Sequence changes in a minibinder against L-fuculose phosphate aldolase

The target is L-fuculose phosphate aldolase, a sugar-cleaving enzyme from a bacterium of the Terrabacteria group. Its binding site is mostly helical and bordered by loops, with hydrophobic side chains lying among polar and charged ones.

Target sequence: MMDYEIKKSIVDVAHMMSDRGLVGTYEGNISVKDGNRVYLTPSGQSKELLTEGKIIVTDLDGKVLEGQLTPTSETPMHTTVYKIRPDVKSVVHCHAPFCTAYAQANIPIESKISPEFMILFGKVPVIPYGTPGTLDIIKGIDEYLKDYDVVLLANHGVLAVGSSPLEAFSKTLSLEMLLRTEFIRKTIAGDKNTDLPEAECAKLIAMGKGKHGNPALRK

Starting binder, 64 residues: SASYEEKYEVALELLKGGFSLGFVFLLTERILDDDDYEDFDRMFFDFYKDVKDEDSPYYDYLFS

Predicted structure:
Amino acid sequence: MMDYEIKKSIVDVAHMMSDRGLVGTYEGNISVKDGNRVYLTPSGQSKELLTEGKIIVTDLDGKVLEGQLTPTSETPMHTTVYKIRPDVKSVVHCHAPFCTAYAQANIPIESKISPEFMILFGKVPVIPYGTPGTLDIIKGIDEYLKDYDVVLLANHGVLAVGSSPLEAFSKTLSLEMLLRTEFIRKTIAGDKNTDLPEAECAKLIAMGKGKHGNPALRK
Amino acid sequence: SASYEEKYEVALELLKGGFSLGFVFLLTERILDDDDYEDFDRMFFDFYKDVKDEDSPYYDYLFS
Repeated sequence: MMDYEIKKSIVDVAHMMSDRGLVGTYEGNISVKDGNRVYLTPSGQSKELLTEGKIIVTDLDGKVLEGQLTPTSETPMHTTVYKIRPDVKSVVHCHAPFCTAYAQANIPIESKISPEFMILFGKVPVIPYGTPGTLDIIKGIDEYLKDYDVVLLANHGVLAVGSSPLEAFSKTLSLEMLLRTEFIRKTIAGDKNTDLPEAECAKLIAMGKGKHGNPALRK
Repeated sequence: SASYEEKYEVALELLKGGFSLGFVFLLTERILDDDDYEDFDRMFFDFYKDVKDEDSPYYDYLFS
């Protein structure tokens, strides 16, 4: 993939994240891995106004190779994911409100109600709390990334991985919208139980097998 | 693999069917079993640009 096209893909997704309300002005970060190069959003720059010229390139250890701005302060999180999952080409992290609320509650996400959730995610785990600004925020993430492409970071936010920034973003947006719907449903329904039968839940989770979690679990 | 036009039309039908934008992407990708992610992503960026246009007949499906 051409260098400019990689930067453009990150910028386009950053604009979509802003358009869709997943990020405030400066939060969130996106990366793409191409060989030993990691293309990253800069720190302290508006996602809405991001341009290709502002994208930073590092190596897999986070050493800056290209760019005048400071890379995201969460660069070590991105580079660690790529070391754990060499098949992953993109990482998206943000503080999307509904995802972040579940991360703050430390509640893994499961559903027996939403076919879309079961197909897309099966389950979304919570990685235990780590001190902000340190790699402790993703301590033990390899255990979770074996089975899952989307995880919550306790008291922090959401992290999604994919084959492109658009795919990782789409997982993030889908989860955010499903959680918003779940909140509304609980408000409308009160105590009413509308769980699908266990056999149907198992069927729906099996239908999604090829597109959530580690590629070794696909097909 | 599916043509650009086939990919676009599947995405459009899913959006019209009431699926969220993220789900439209993921389900279209799954339905077409497309392993050429660069071409698929390029189509989807064009699709998003078209449907987010305030004059698009599909603009309201994005809940803007």

Every structure and every effect on binding described here comes from computational prediction, and none is measured. Each design is made from the best design so far and compared with it.

The first design mutates tyrosine 48 to histidine in binder helix 3, and is predicted to destabilize the complex greatly. The tyrosine lies against target Met16 and Arg20 and hydrogen bonds to Asp19. Histidine may be too short to do both jobs, and the binder can no longer be placed reliably. Tyrosine stays.

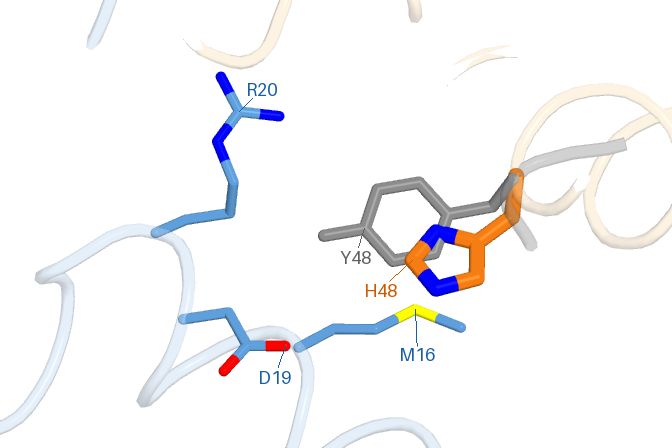
Binder tyrosine 48 (gray) to histidine (orange), with target Met16, Asp19 and Arg20 in blue. The close-ups each come from a single predicted structure, whose polar contacts are dashed; the text goes by what most predictions agree on, which may be fewer bonds.

Mutating glutamate 29 to aspartate in helix 2, together with phenylalanine 45 to serine in helix 3, makes the modelled interaction much weaker. Binder Phe45 sits among target Asp12, Val13, Met16 and Leu166, a patch serine could hardly cover, while aspartate retains a negative charge that lay near target Glu167. Losing the ring is the likelier cause, but the new pose is uncertain and the effects cannot be separated. Neither mutation is kept.

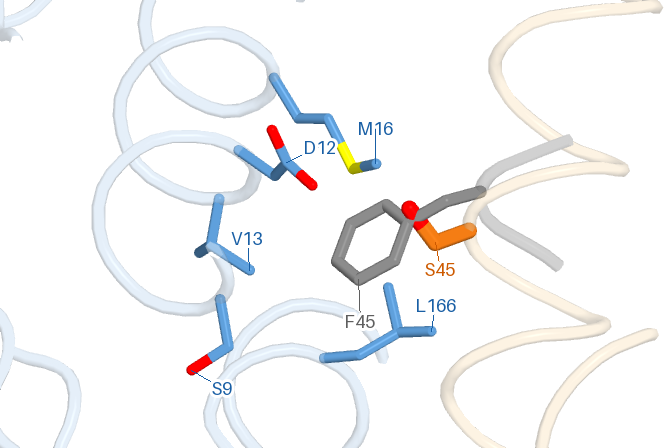
Phenylalanine 45 to serine, with target Asp12, Val13, Met16 and Leu166.

A design with aspartate 41 to glutamate and phenylalanine 44 to arginine, both in helix 3, underperforms badly in silico. Both original residues touch target Leu166, and the aspartate hydrogen bonds to target Ser164. Long, charged side chains plausibly suit that leucine poorly, though no dependable structure emerges to show it. The pair is dropped.

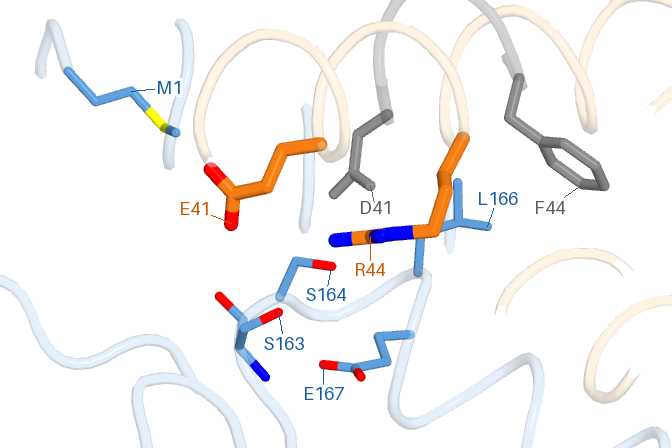
Aspartate 41 to glutamate and phenylalanine 44 to arginine, near target Ser164 and Leu166.

Phenylalanine 25 to tyrosine and glutamate 29 to tyrosine, in helix 2, are together expected to enhance affinity. Binder Tyr25 rests on target Leu166, Glu167 and Ser170, as the phenylalanine did. Binder Tyr29 finds no lasting partner, but a negative charge is gone from beside target Glu167, which binder Tyr37 now touches. Relief of repulsion is a reasonable inference, although neither mutation is tested alone. This becomes the best design so far.

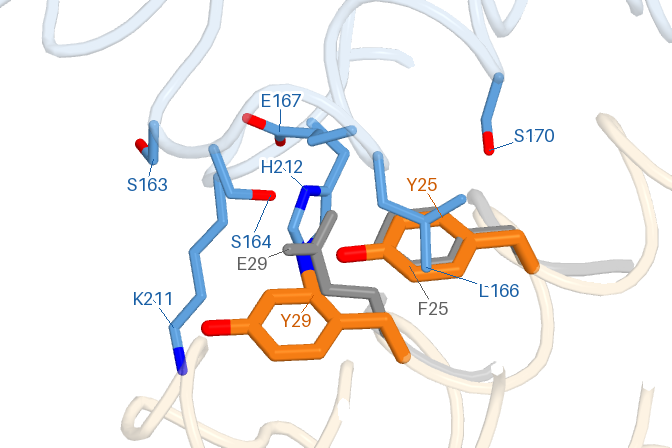
Phenylalanine 25 and glutamate 29 each to tyrosine, with target Leu166, Glu167 and Ser170.

Phenylalanine 63 to asparagine, in helix 4, is expected to hurt. The phenylalanine only grazes target Arg20, and asparagine makes no consistent contact. Elsewhere, binder Leu21 trades target Leu173 for Arg20, and binder Tyr37 leaves target Glu167. The cost may therefore be indirect, through a shift in how the binder sits. Phenylalanine is retained.

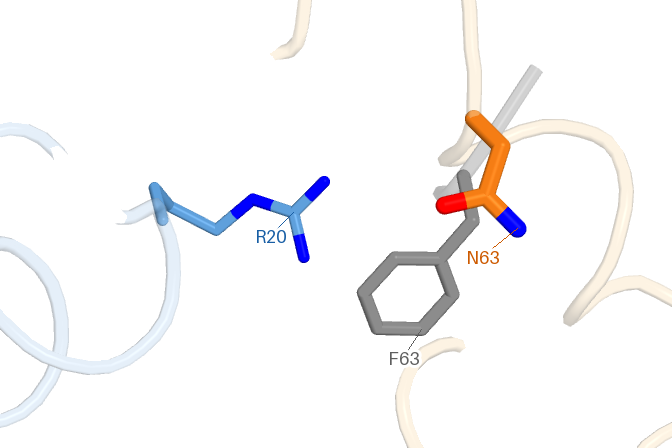
Phenylalanine 63 to asparagine, beside target Arg20.

With leucine 62 to aspartate, also in helix 4, the modelled interaction gets far weaker. The leucine hydrogen bonds to target Arg20 through its backbone. An acid near arginine might look attractive, yet the binder loses its defined position. A backbone contact does not explain this; perhaps the leucine side chain supports the binder's own fold. The mutation is discarded.

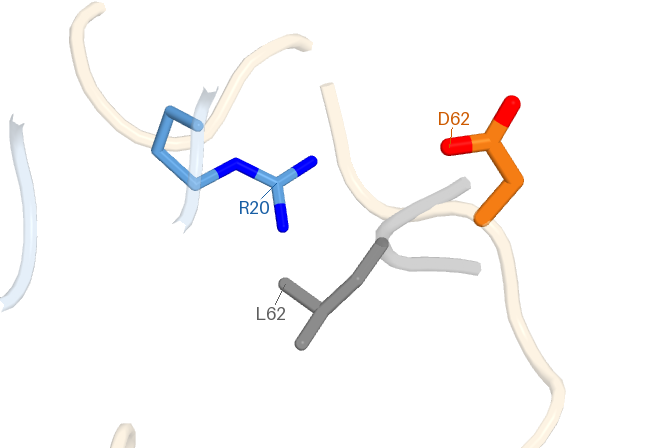
Leucine 62 to aspartate, beside target Arg20.

Glycine 22 to alanine in helix 2, combined with leucine 62 to lysine, is expected to reduce affinity sharply. The backbone of binder Gly22 hydrogen bonds to target Ser174, so even a methyl group might crowd it, while lysine would bring positive charge near target Arg20. Either could be responsible for the unresolved binding mode, and both are left behind.

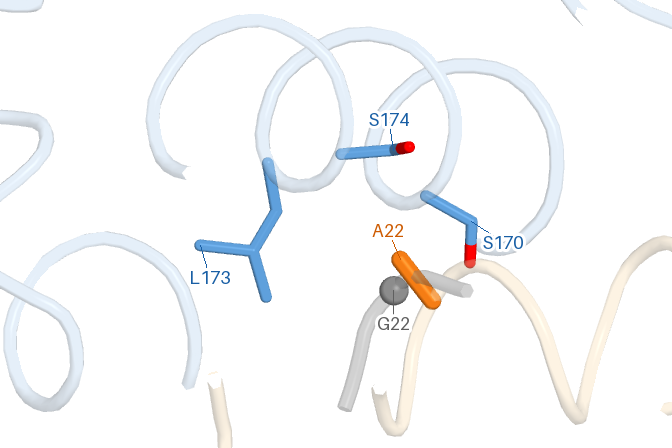
Glycine 22 to alanine, with target Ser170, Leu173 and Ser174.

Pairing phenylalanine 23 to histidine in helix 2 with phenylalanine 45 to glycine is predicted to destabilize the complex severely. Binder Phe23 contacts target Glu116 and Leu120, with a backbone hydrogen bond to Ser174. The mutant yields no trustworthy arrangement. Glycine removes the ring at 45 and tends to loosen helices, which fits the earlier serine result, but the histidine's share is unknown. Neither is carried forward.

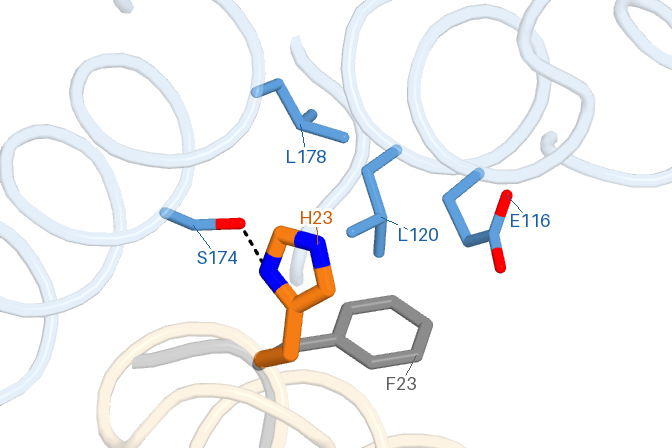
Phenylalanine 23 to histidine, with target Glu116, Leu120 and Ser174.

Aspartate 41 to threonine, on its own, underperforms by a wide margin in silico. The aspartate's hydrogen bond to target Ser164 and contact with Leu166 give way to an ill-defined interface. Threonine can also hydrogen bond, but its branched, neutral side chain probably cannot reproduce the geometry. Aspartate remains.

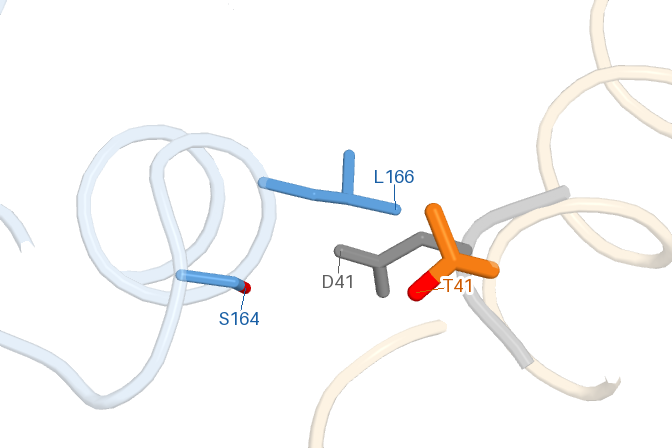
Aspartate 41 to threonine, with target Ser164 and Leu166.

Tyrosine 48 to leucine is expected to hurt considerably. Leucine could offer hydrophobic surface to target Met16, but it has neither a flat ring to lay against Arg20 nor a hydroxyl for Asp19. The binder finds no convincing placement, and the mutation is set aside.

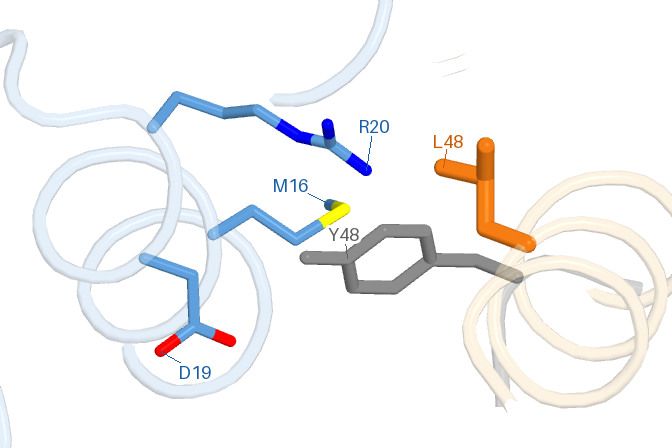
Tyrosine 48 to leucine, with target Met16, Asp19 and Arg20.

Tyrosine 48 to phenylalanine makes the modelled interaction much weaker too. Only the hydroxyl is removed, yet the pose becomes unreliable. Taken with histidine and leucine, this suggests that the position needs a hydrogen bond donor held far enough out to reach target Asp19. Tyrosine is kept.

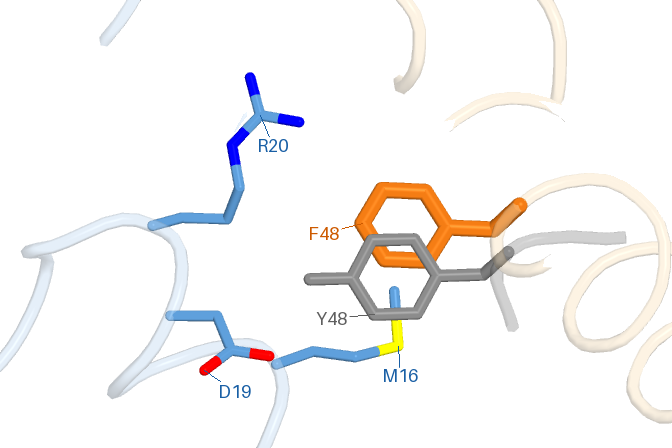
Tyrosine 48 to phenylalanine, with target Met16, Asp19 and Arg20.

Phenylalanine 23 to serine is predicted to stabilize the complex greatly. Where the ring pressed against target Glu116 and Leu120, serine hydrogen bonds to Glu116 and Ser174. Binder Leu27 now meets target Leu120, binder Phe19 reaches target Glu116, and binder Asp33 hydrogen bonds to target His212. A small polar residue seems to suit this spot and let its neighbors settle closer. This is now the best design so far.

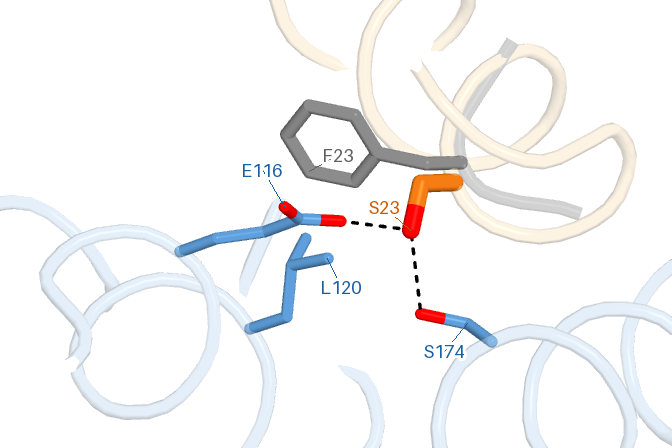
Phenylalanine 23 to serine, with target Glu116, Leu120 and Ser174.

A design with tyrosine 29 to arginine outperforms that one in silico. The tyrosine by now leans on target His212. Arginine keeps this contact, adds a backbone hydrogen bond to it, and forms a salt bridge with target Glu167, while binder Tyr37 moves from Glu167 to target Ser164. Opposite charges now meet where like charges began, which probably explains the gain. Arginine is carried forward.

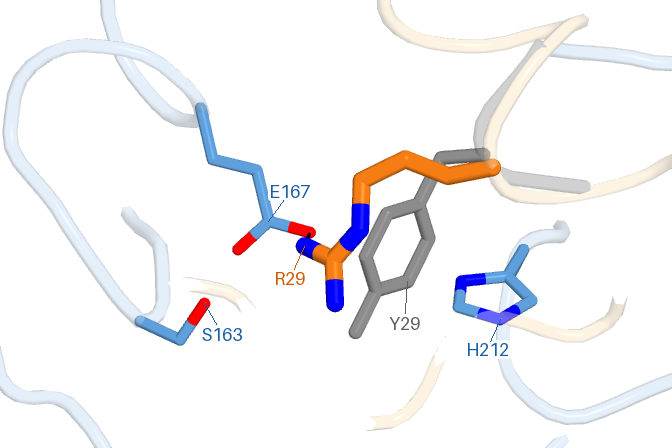
Tyrosine 29 to arginine, with target Glu167 and His212.

Arginine 30 to lysine, in helix 2, leaves predicted affinity about the same. Both residues hydrogen bond to the backbone of target Met207 and touch His212. Lysine adds contacts with target Ile119 and Gly208, but binder Arg29 loses its backbone bond to His212, so the changes may cancel. Arginine stays.

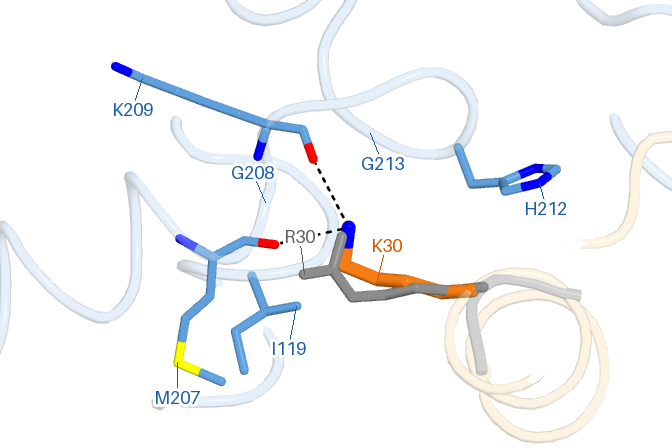
Arginine 30 to lysine, with target Ile119, Met207, Gly208 and His212.

After aspartate 33 to glutamate, in a binder loop, the modelled interaction is essentially unchanged. The aspartate at this stage forms a salt bridge with target Lys211, whereas glutamate holds no stable contact, and binder Arg30 slips off target His212. That bridge apparently contributes little, as is common for exposed charge pairs. The mutation is not adopted.

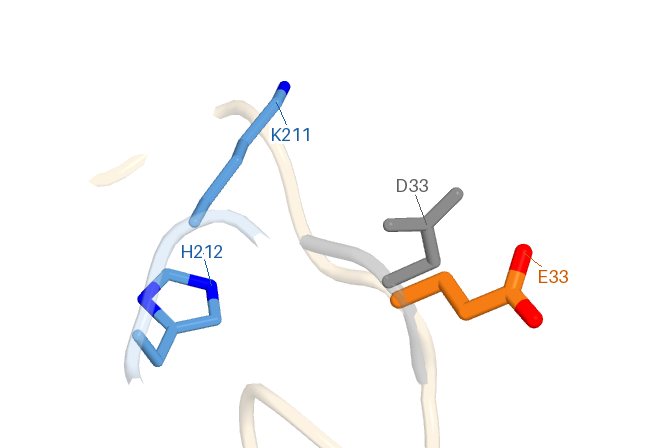
Aspartate 33 to glutamate, with target Lys211 and His212.

Phenylalanine 19 to tyrosine, in another binder loop, is expected neither to help nor to hurt. Either ring lies against target Glu116, and the hydroxyl gains no partner. Binder Arg29 again loses its backbone bond to target His212, without evident cost. Phenylalanine remains.

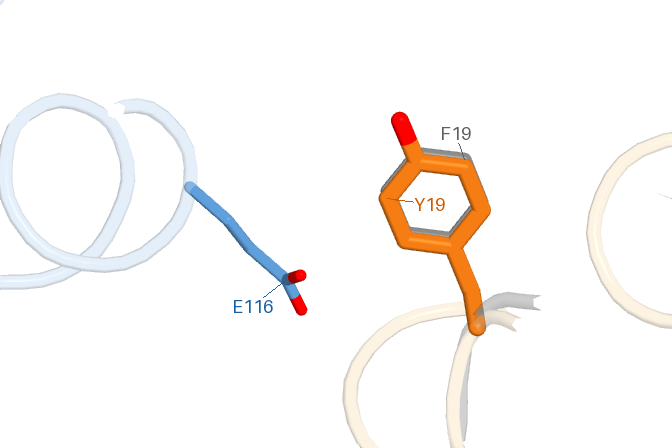
Phenylalanine 19 to tyrosine, beside target Glu116.

The best design overall carries phenylalanine 23 to serine, phenylalanine 25 to tyrosine and glutamate 29 to arginine. It far outperforms the starting binder in silico, and its interface is predicted with confidence.

Final sequence: SASYEEKYEVALELLKGGFSLGSVYLLTRRILDDDDYEDFDRMFFDFYKDVKDEDSPYYDYLFS

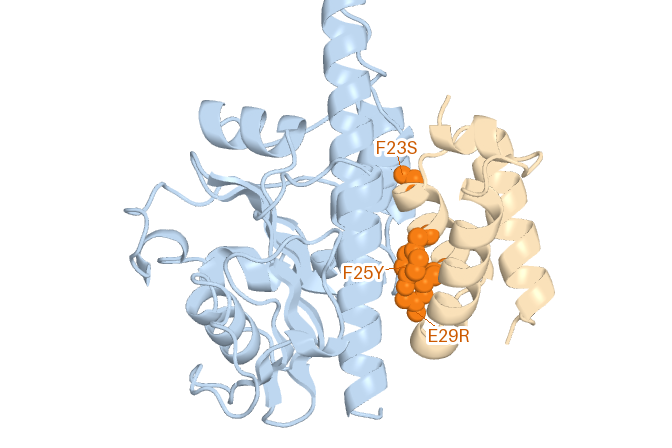
The final complex, with the target pale blue, the binder pale orange and side chains that differ from the start as orange spheres.

Against this target, the predictions favor an interface carried by binder helices 2 and 3. On helix 2, they favor a small, polar Ser23 facing target Glu116 and Ser174, leucines at 26 and 27 over target Leu120, an aromatic ring at 25 against target Leu166, and a positive Arg29 opposite target Glu167. On helix 3, they favor Asp41 for target Ser164 and Tyr48, hydroxyl included, for target Asp19. Binder Phe44, Phe45 and Gly22 also appear worth keeping, though they are changed only in pairs. Binder positions 19, 30 and 33 tolerate the conservative swaps tried. The models argue against charge at binder position 62, asparagine at 63 and, by inference, a bulky ring at 23, an acid at 29 or a small residue at 45.